Researcher: A tyrosine stands out midway along a helix in this site. The target is a YolD-like protein from Campylobacter, and the binder is an antibody Fv.

Target: MKNDRAKIFSSFNPLSTLSKALREQERQASQKLEIDEAKAYENLEILSTLKPGDNISLTYHDGFDCIHLSGLTTQINLKLQKINIAKTEINFNDIYDITKNS

Starting design: VH: QVQLLQGGAGLLKPSETLSLTCAVYGGSLSNLVISWIRQPPGKGLEWIGEIRHDGSTNYNPSLESRISISVDTSKNQVFLRVRFVTAADTAVYFCSGSYGKSGRLRVLPIWGQGTMVTVSS VL: DIVMTQSPLSLPVTPGEPASISCRSSQSLSDEYGPGRLVWYLQKPGQAPHLLIYLALLLHSGVPGRFSGSGSGTDFTLKISRVEVEDVGVYYCMQNARLPITFGQGTKLEIK

Predicted starting complex, target first:
Amino acid sequence: MKNDRAKIFSSFNPLSTLSKALREQERQASQKLEIDEAKAYENLEILSTLKPGDNISLTYHDGFDCIHLSGLTTQINLKLQKINIAKTEINFNDIYDITKNS
Amino acid sequence: QVQLLQGGAGLLKPSETLSLTCAVYGGSLSNLVISWIRQPPGKGLEWIGEIRHDGSTNYNPSLESRISISVDTSKNQVFLRVRFVTAADTAVYFCSGSYGKSGRLRVLPIWGQGTMVTVSS
Amino acid sequence: DIVMTQSPLSLPVTPGEPASISCRSSQSLSDEYGPGRLVWYLQKPGQAPHLLIYLALLLHSGVPGRFSGSGSGTDFTLKISRVEVEDVGVYYCMQNARLPITFGQGTKLEIK
């Protein structure tokens, strides 16, 4: 069982907000990598099967860095192309890789 | 990006065999399911069938007895044959590609330019 | 085979106004938890069809945001919030829930 300890992140800045602030101060940012169309459709096949409570692992770009994240899906919005894992909201277009954990 | 280029004969007599080619550029057949779709002049679209890189096929039952789809992976090409053609087979024939290693998401984002095939009456 | 029925078949529209196209299937295109297996294409004159929307709801890369899809089960809708001249052509819905893949009859969108 994986529990997101969002309490740690909520007692400071949210992780994505903190990452942006630090990067802007230092004027450094990772270049967002492009994924090919085949990988995008593979990711979409997985995303289209998800429901709240599914355990997933994904890699995405948060605006600054490539982030690896695992946890329980809390919300999936196919219309807006967004997925939530606890308090982290991720756009489908920012996902490099996603797998469904067993 | 991946492109599909079509070739083959355009004018046939009744009872002949239609043969069309779909060549894949900018990618590998191993990442694609290739479909054939036809459109009679001024009419809608009809799915003919599909083939994976391993040669496995699914055909529209309405045409199954007359069609054969094959693949040559060394040439990165897919072929459509339609036997015993009649005037009803006059149409623009498209090949189209779908991504997916699992092969279940049949969203066709990639289309060839189309080949007009006319079967004389 | 799943029969796909579009309405209207002809849709004259003034540029800048909205347009709506209906697609109905003879069987449900959604499973209990999945999205509708419904795709929208635009075929401009002299061209192959172009992908607009897949899984009933999702815009293909590069498709303008004025296009949207909605619906589930057996009833689906394509909407254009403000029609532009380059939107003319024939719109097709396609189901990819079950083989054989089947298309609607097409809706010809044209400028009045």

How do they meet?

Modeller: Every structure and outcome here is a computed prediction, and none is a measurement. Numbering is sequential along each chain. Antibody residues carry HC or LC for heavy or light chain, and unprefixed residues are the target's.

That tyrosine, Y41, touches HC Y99, HC L105 and HC V107 and hydrogen-bonds to LC H60. HC Y99 also hydrogen-bonds to E37, while the light chain covers L44, S48, L78 and Q81.

Researcher: What does LC R37P do in CDR-L1?

Modeller: It far outperforms the start in silico and becomes the baseline. The arginine only grazes S48, and proline makes no stable contact. However, the pose shifts: HC N31 reaches A38, and the backbones of HC K101 and HC S102 hydrogen-bond to E45, while LC P35 leaves S48 and L78. Proline restricts the backbone, so it may act through loop shape.

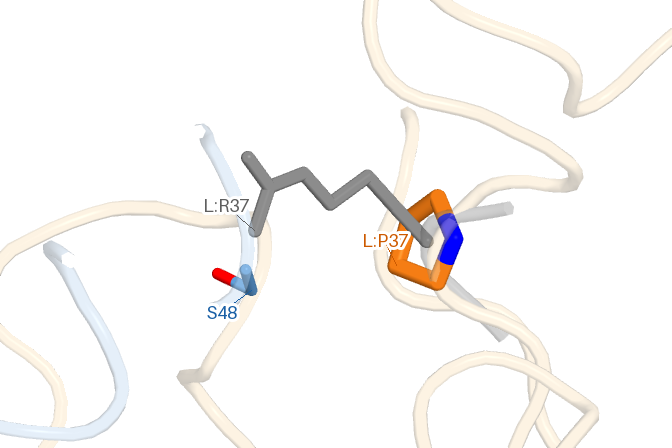
LC R37P near target S48, with the old side chain gray, the new one orange and the target blue. Throughout, dashed lines are the polar contacts of just the one model drawn; the description keeps to bonds found in a majority of the models.

Researcher: And LC P37R together with LC L58F in CDR-L2?

Modeller: That mutant scores below the baseline. Phenylalanine keeps the leucine's contact with Q81 and trades L78 for L44 and F92. With arginine back beside S48, the pose moves and the new heavy-chain contacts with A38 and E45 disappear. This pair cannot separate the two replacements' effects.

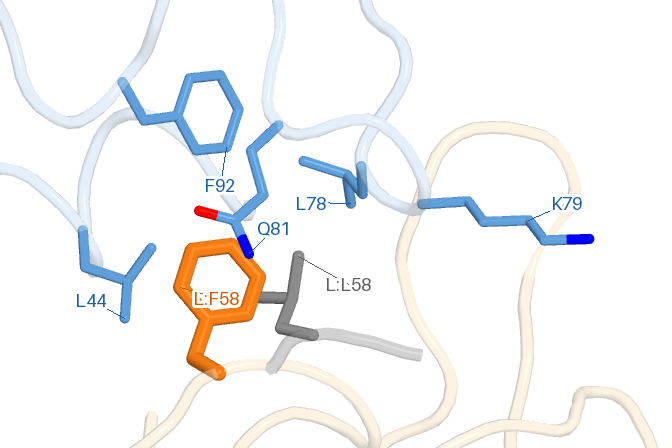
LC L58F with target L44, L78, K79, Q81 and F92.

Researcher: How about HC Y99F in CDR-H3 with LC D31S in CDR-L1?

Modeller: It scores far below the baseline. HC Y99 normally lies against E37, A38 and Y41, whereas LC D31 has no lasting contact. The mutant has no reliable pose, so its contacts cannot explain the drop.

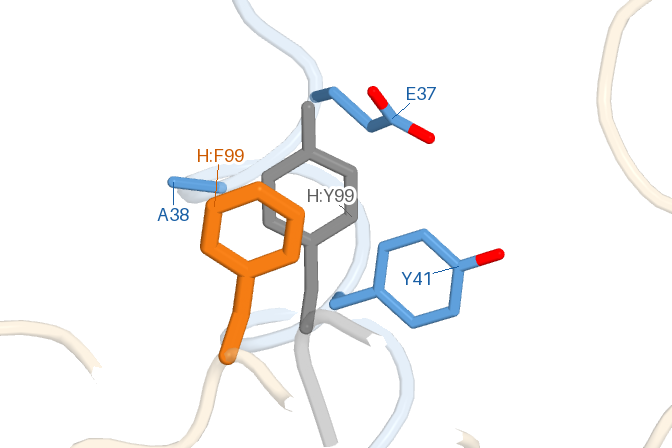
HC Y99F with target E37, A38 and Y41.

Researcher: What about HC Y99F alone?

Modeller: It scores about level with the baseline. Removing the hydroxyl removes the hydrogen bond to E37, but the ring still rests on E37, A38 and Y41. That bond seems dispensable here, which implicates LC D31S, or the combination, in the previous drop.

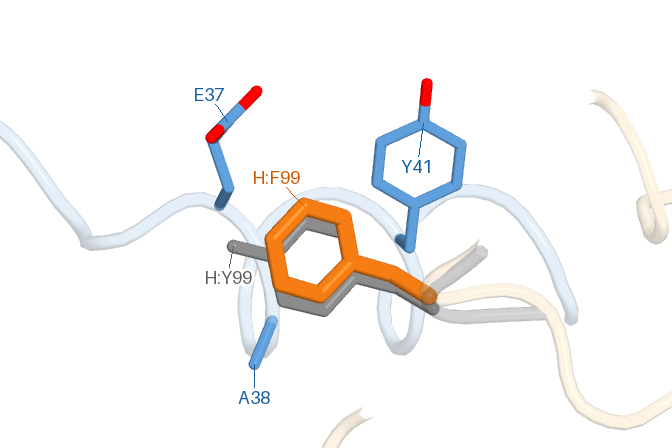
HC Y99F beside target E37, A38 and Y41.

Researcher: And HC Y99Q?

Modeller: This underperforms heavily in silico. Glutamine touches the same residues without hydrogen-bonding to E37, and HC N31 leaves A38. Since phenylalanine also lacks that bond, the likelier cause is losing the ring, whose broad, rigid face a flexible polar side chain cannot reproduce.

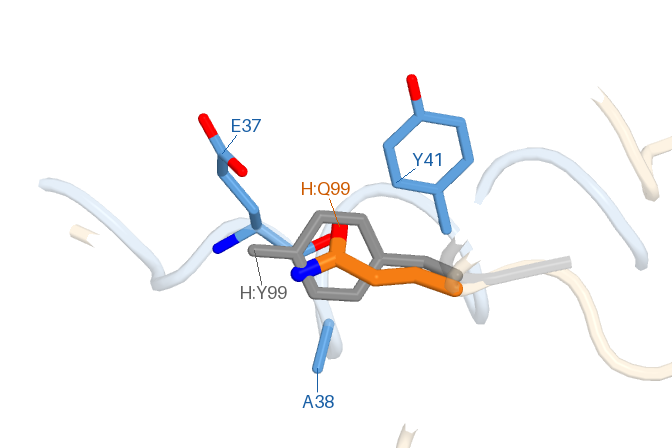
HC Y99Q with target E37, A38 and Y41.

Researcher: What happens with HC K101R in CDR-H3 plus LC L59R in CDR-L2?

Modeller: The result is essentially unchanged. LC R59 keeps the backbone hydrogen bond to Q81, a bond that needs no particular side chain. HC R101 only brushes E45, where the lysine's backbone makes a hydrogen bond. Neither replacement is kept.

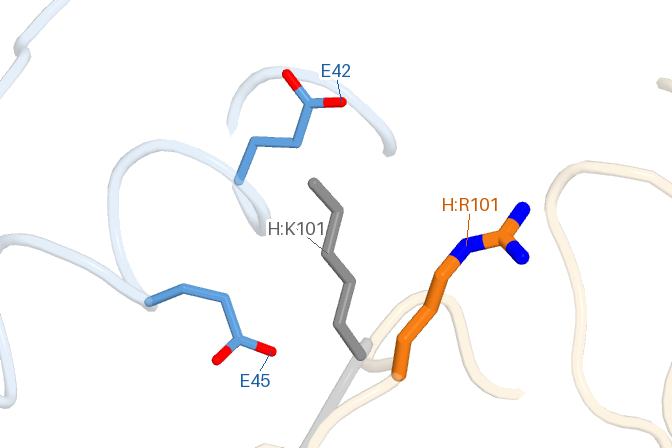
HC K101R near target E42 and E45.

Researcher: What does HC P109V do in CDR-H3?

Modeller: It scores above the baseline and is carried forward with LC R37P. Proline hardly reaches Y41, whereas valine settles against it. A branched nonpolar side chain covering more of that aromatic ring plausibly explains the gain.

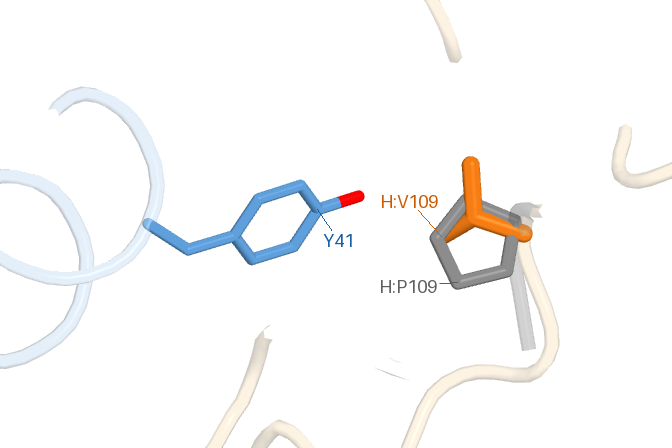
HC P109V beside target Y41.

Researcher: And LC R98Q in CDR-L3?

Modeller: It roughly ties with the baseline and is not retained. Neither residue holds a contact with the target, so the positive charge there appears to matter little.

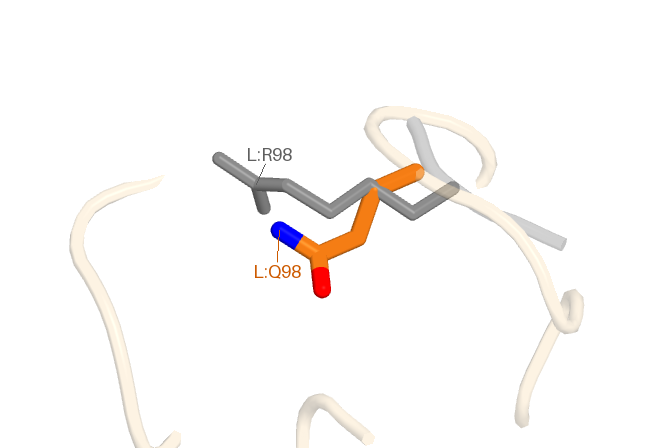
LC R98Q, with no target residue close enough to draw.

Researcher: How does LC L58V fare?

Modeller: About the same as the baseline, so leucine stays. In this baseline, leucine touches L78. Valine touches L78 and Q81, and neighbouring LC L57 also reaches L78. A somewhat smaller hydrophobic residue apparently still covers this patch adequately.

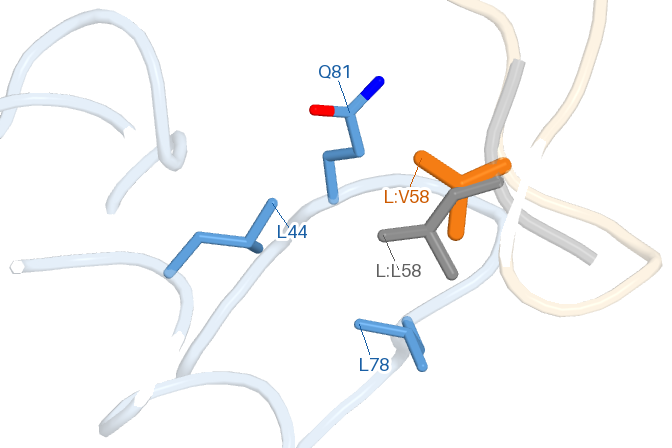
LC L58V with target L44, L78 and Q81.

Researcher: What about HC S30R in CDR-H1 with HC Y99F?

Modeller: The pair scores on a par with the baseline, and neither is adopted. HC position 30 has no stable contact as serine or arginine. Phenylalanine again gives up the E37 hydrogen bond while preserving the ring's packing.

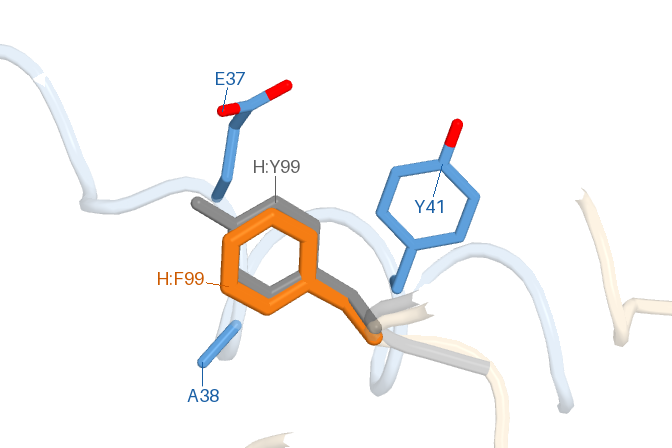
HC Y99F near target E37, A38 and Y41.

Researcher: And HC Y99F with LC G34S in CDR-L1?

Modeller: This mutant falls far below the baseline. Phenylalanine keeps the packing without the E37 bond, and serine skims S48 and L78, where glycine has no lasting contact. LC Y33 moves from T49 to P52, LC L58 leaves L78, and HC R104 loses its hydrogen bond to S48. Because this baseline tolerates HC Y99F in the previous pair, the loop may need glycine's flexibility, though serine's effect is not isolated.

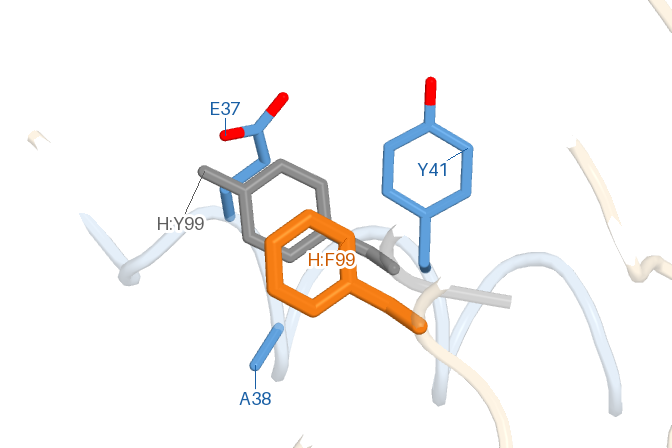
HC Y99F alongside target E37, A38 and Y41.

Researcher: What comes of LC L58F with LC I101L in CDR-L3?

Modeller: It outperforms the baseline in silico, and both replacements are kept. Phenylalanine exchanges L78 for L44, Q81 and F92, while LC L57 takes up L78 and LC Y54 gains Y41. LC position 101 has no stable contact either way. An aromatic ring suits this largely hydrophobic patch, but the credit belongs to the pair.

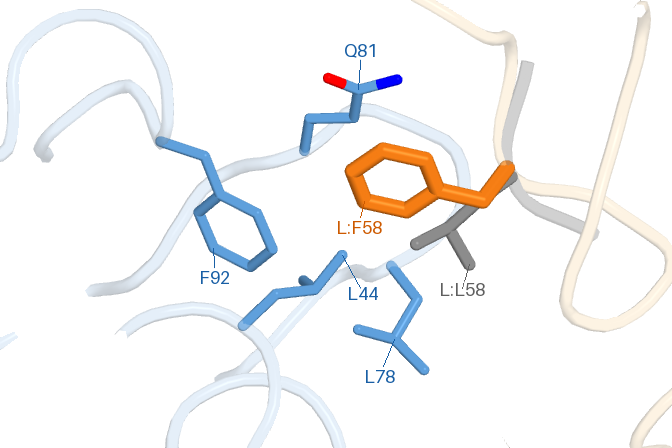
LC L58F with target L44, L78, Q81 and F92.

Researcher: How does HC Y99F alone fare on this baseline?

Modeller: Here it scores far below. The ring packs as before and the E37 bond goes, but now HC N31 also leaves A38, and HC R104 loses its hydrogen bonds to S48, its backbone bonding to E45 instead. The hydroxyl may help position CDR-H3 in this setting. Tolerance in one background evidently need not carry over to another.

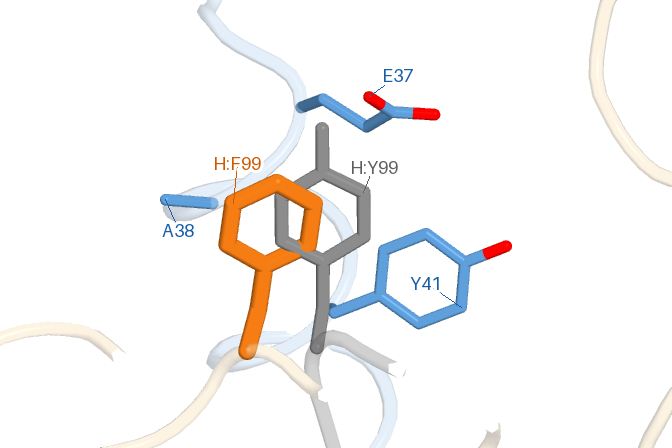
HC Y99F shown with target E37, A38 and Y41.

Researcher: And LC P37R by itself?

Modeller: It underperforms by a wide margin in silico. Unlike proline, arginine hydrogen-bonds to the side chain and backbone of S48. Yet the pose shifts, HC R104 loses the S48 backbone, HC N31 leaves A38, and the CDR-H3 backbone bonds to E45 rearrange. The local bonds seem to come at the expense of the overall fit.

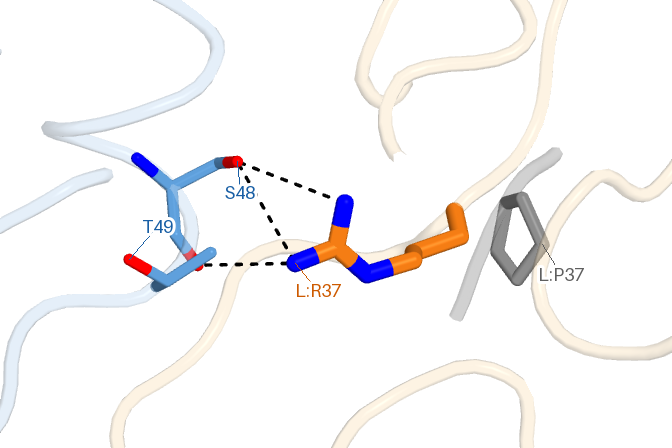
LC P37R with target S48 and T49.

Researcher: What does LC Y33P do in CDR-L1?

Modeller: It lands far below the baseline. Tyrosine lies against T49 and K51, and proline holds neither. The heavy chain also loses contacts, including HC N31 with A38 and the HC S102 backbone with E45. Both the missing ring and an altered loop could contribute.

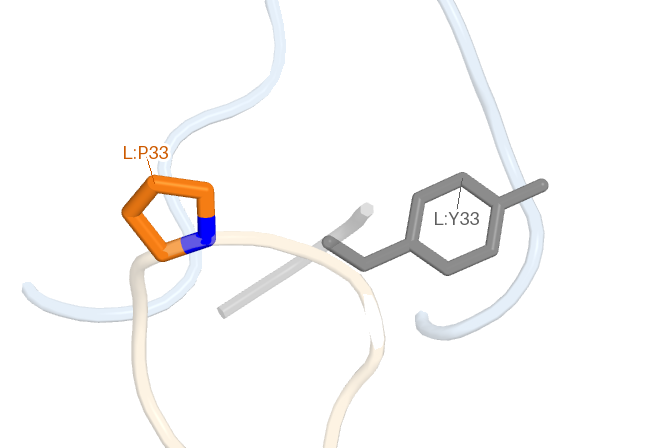
LC Y33P, with the old binder overlaid on the new pose and no target residue close enough to draw.

Researcher: How about HC T57S in CDR-H2?

Modeller: There is little difference, and the baseline stands. Neither residue engages the target steadily, so removing a methyl group probably leaves the interface undisturbed.

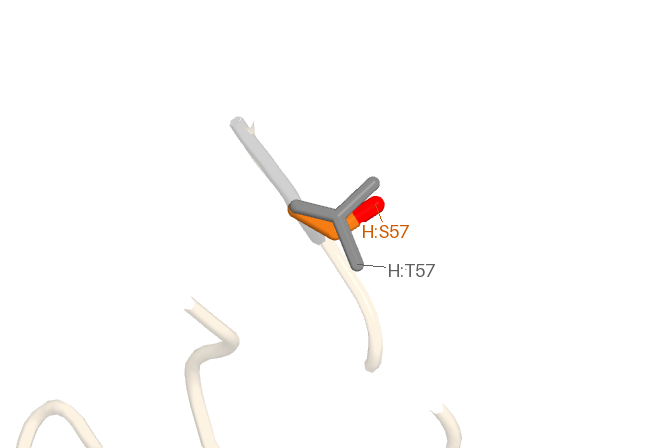
HC T57S, with no target residue near enough to show.

Researcher: And LC F58A?

Modeller: Alanine scores far below the baseline. It merely grazes Q81, where phenylalanine fits against L44, Q81 and F92. HC N31 and HC R104 also release A38 and S48. A methyl group is probably too small to fill the patch and support the pose.

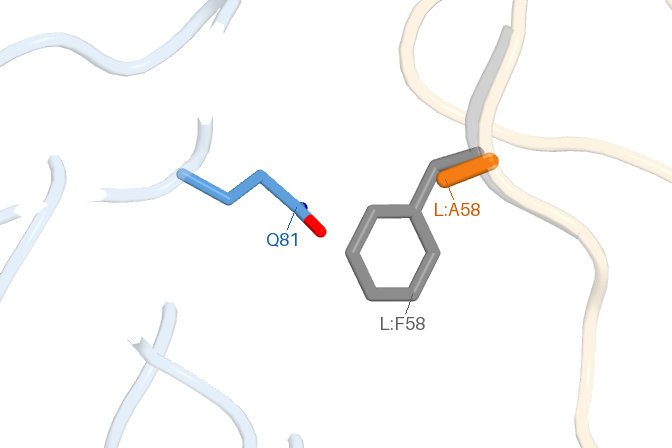
LC F58A near target Q81, with the old binder overlaid on the new pose.

Researcher: Which design comes out best overall?

Modeller: The one carrying HC P109V, LC R37P, LC L58F and LC I101L. It scores far above the start, with moderate confidence in its predicted interface.

Its sequence: VH: QVQLLQGGAGLLKPSETLSLTCAVYGGSLSNLVISWIRQPPGKGLEWIGEIRHDGSTNYNPSLESRISISVDTSKNQVFLRVRFVTAADTAVYFCSGSYGKSGRLRVLVIWGQGTMVTVSS VL: DIVMTQSPLSLPVTPGEPASISCRSSQSLSDEYGPGPLVWYLQKPGQAPHLLIYLALFLHSGVPGRFSGSGSGTDFTLKISRVEVEDVGVYYCMQNARLPLTFGQGTKLEIK

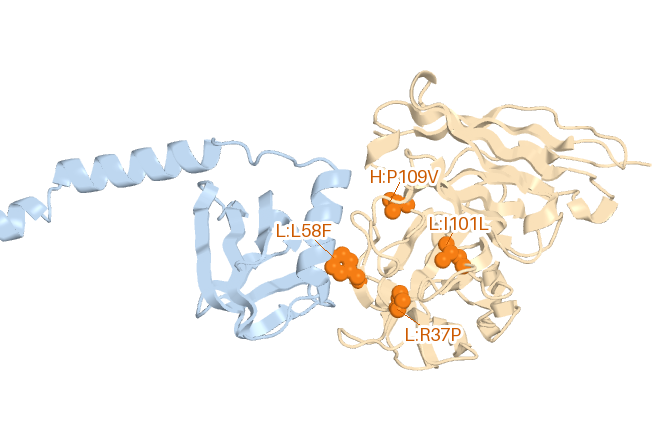
The whole final complex, with the target pale blue, the binder pale orange and side chains that differ from the start as orange spheres.

Researcher: So what does this target want from a binder?

Modeller: The predictions favor nonpolar cover around Y41, from HC Y99, HC V109 and LC Y54. Tyrosine is the safest choice at HC 99, supplying both a ring and a hydrogen bond to E37. They also favor hydrophobic bulk at LC 58, where phenylalanine reaches L44 and F92, and tyrosine at LC 33 against T49 and K51.

Polar contacts surround that packing: HC K101 and HC S102 bond to E45 through their backbones, HC R104 bonds to S48, and LC E32 forms a salt bridge with K51. Proline at LC 37 appears to support this pose without any lasting contact of its own.

The predictions disfavor arginine at LC 37, proline at LC 33, alanine at LC 58 and glutamine at HC 99. Phenylalanine at HC 99 is tolerated only in some backgrounds, and the best design is not among them. Serine at LC 31 or LC 34 is suspect, although each appears only alongside HC Y99F.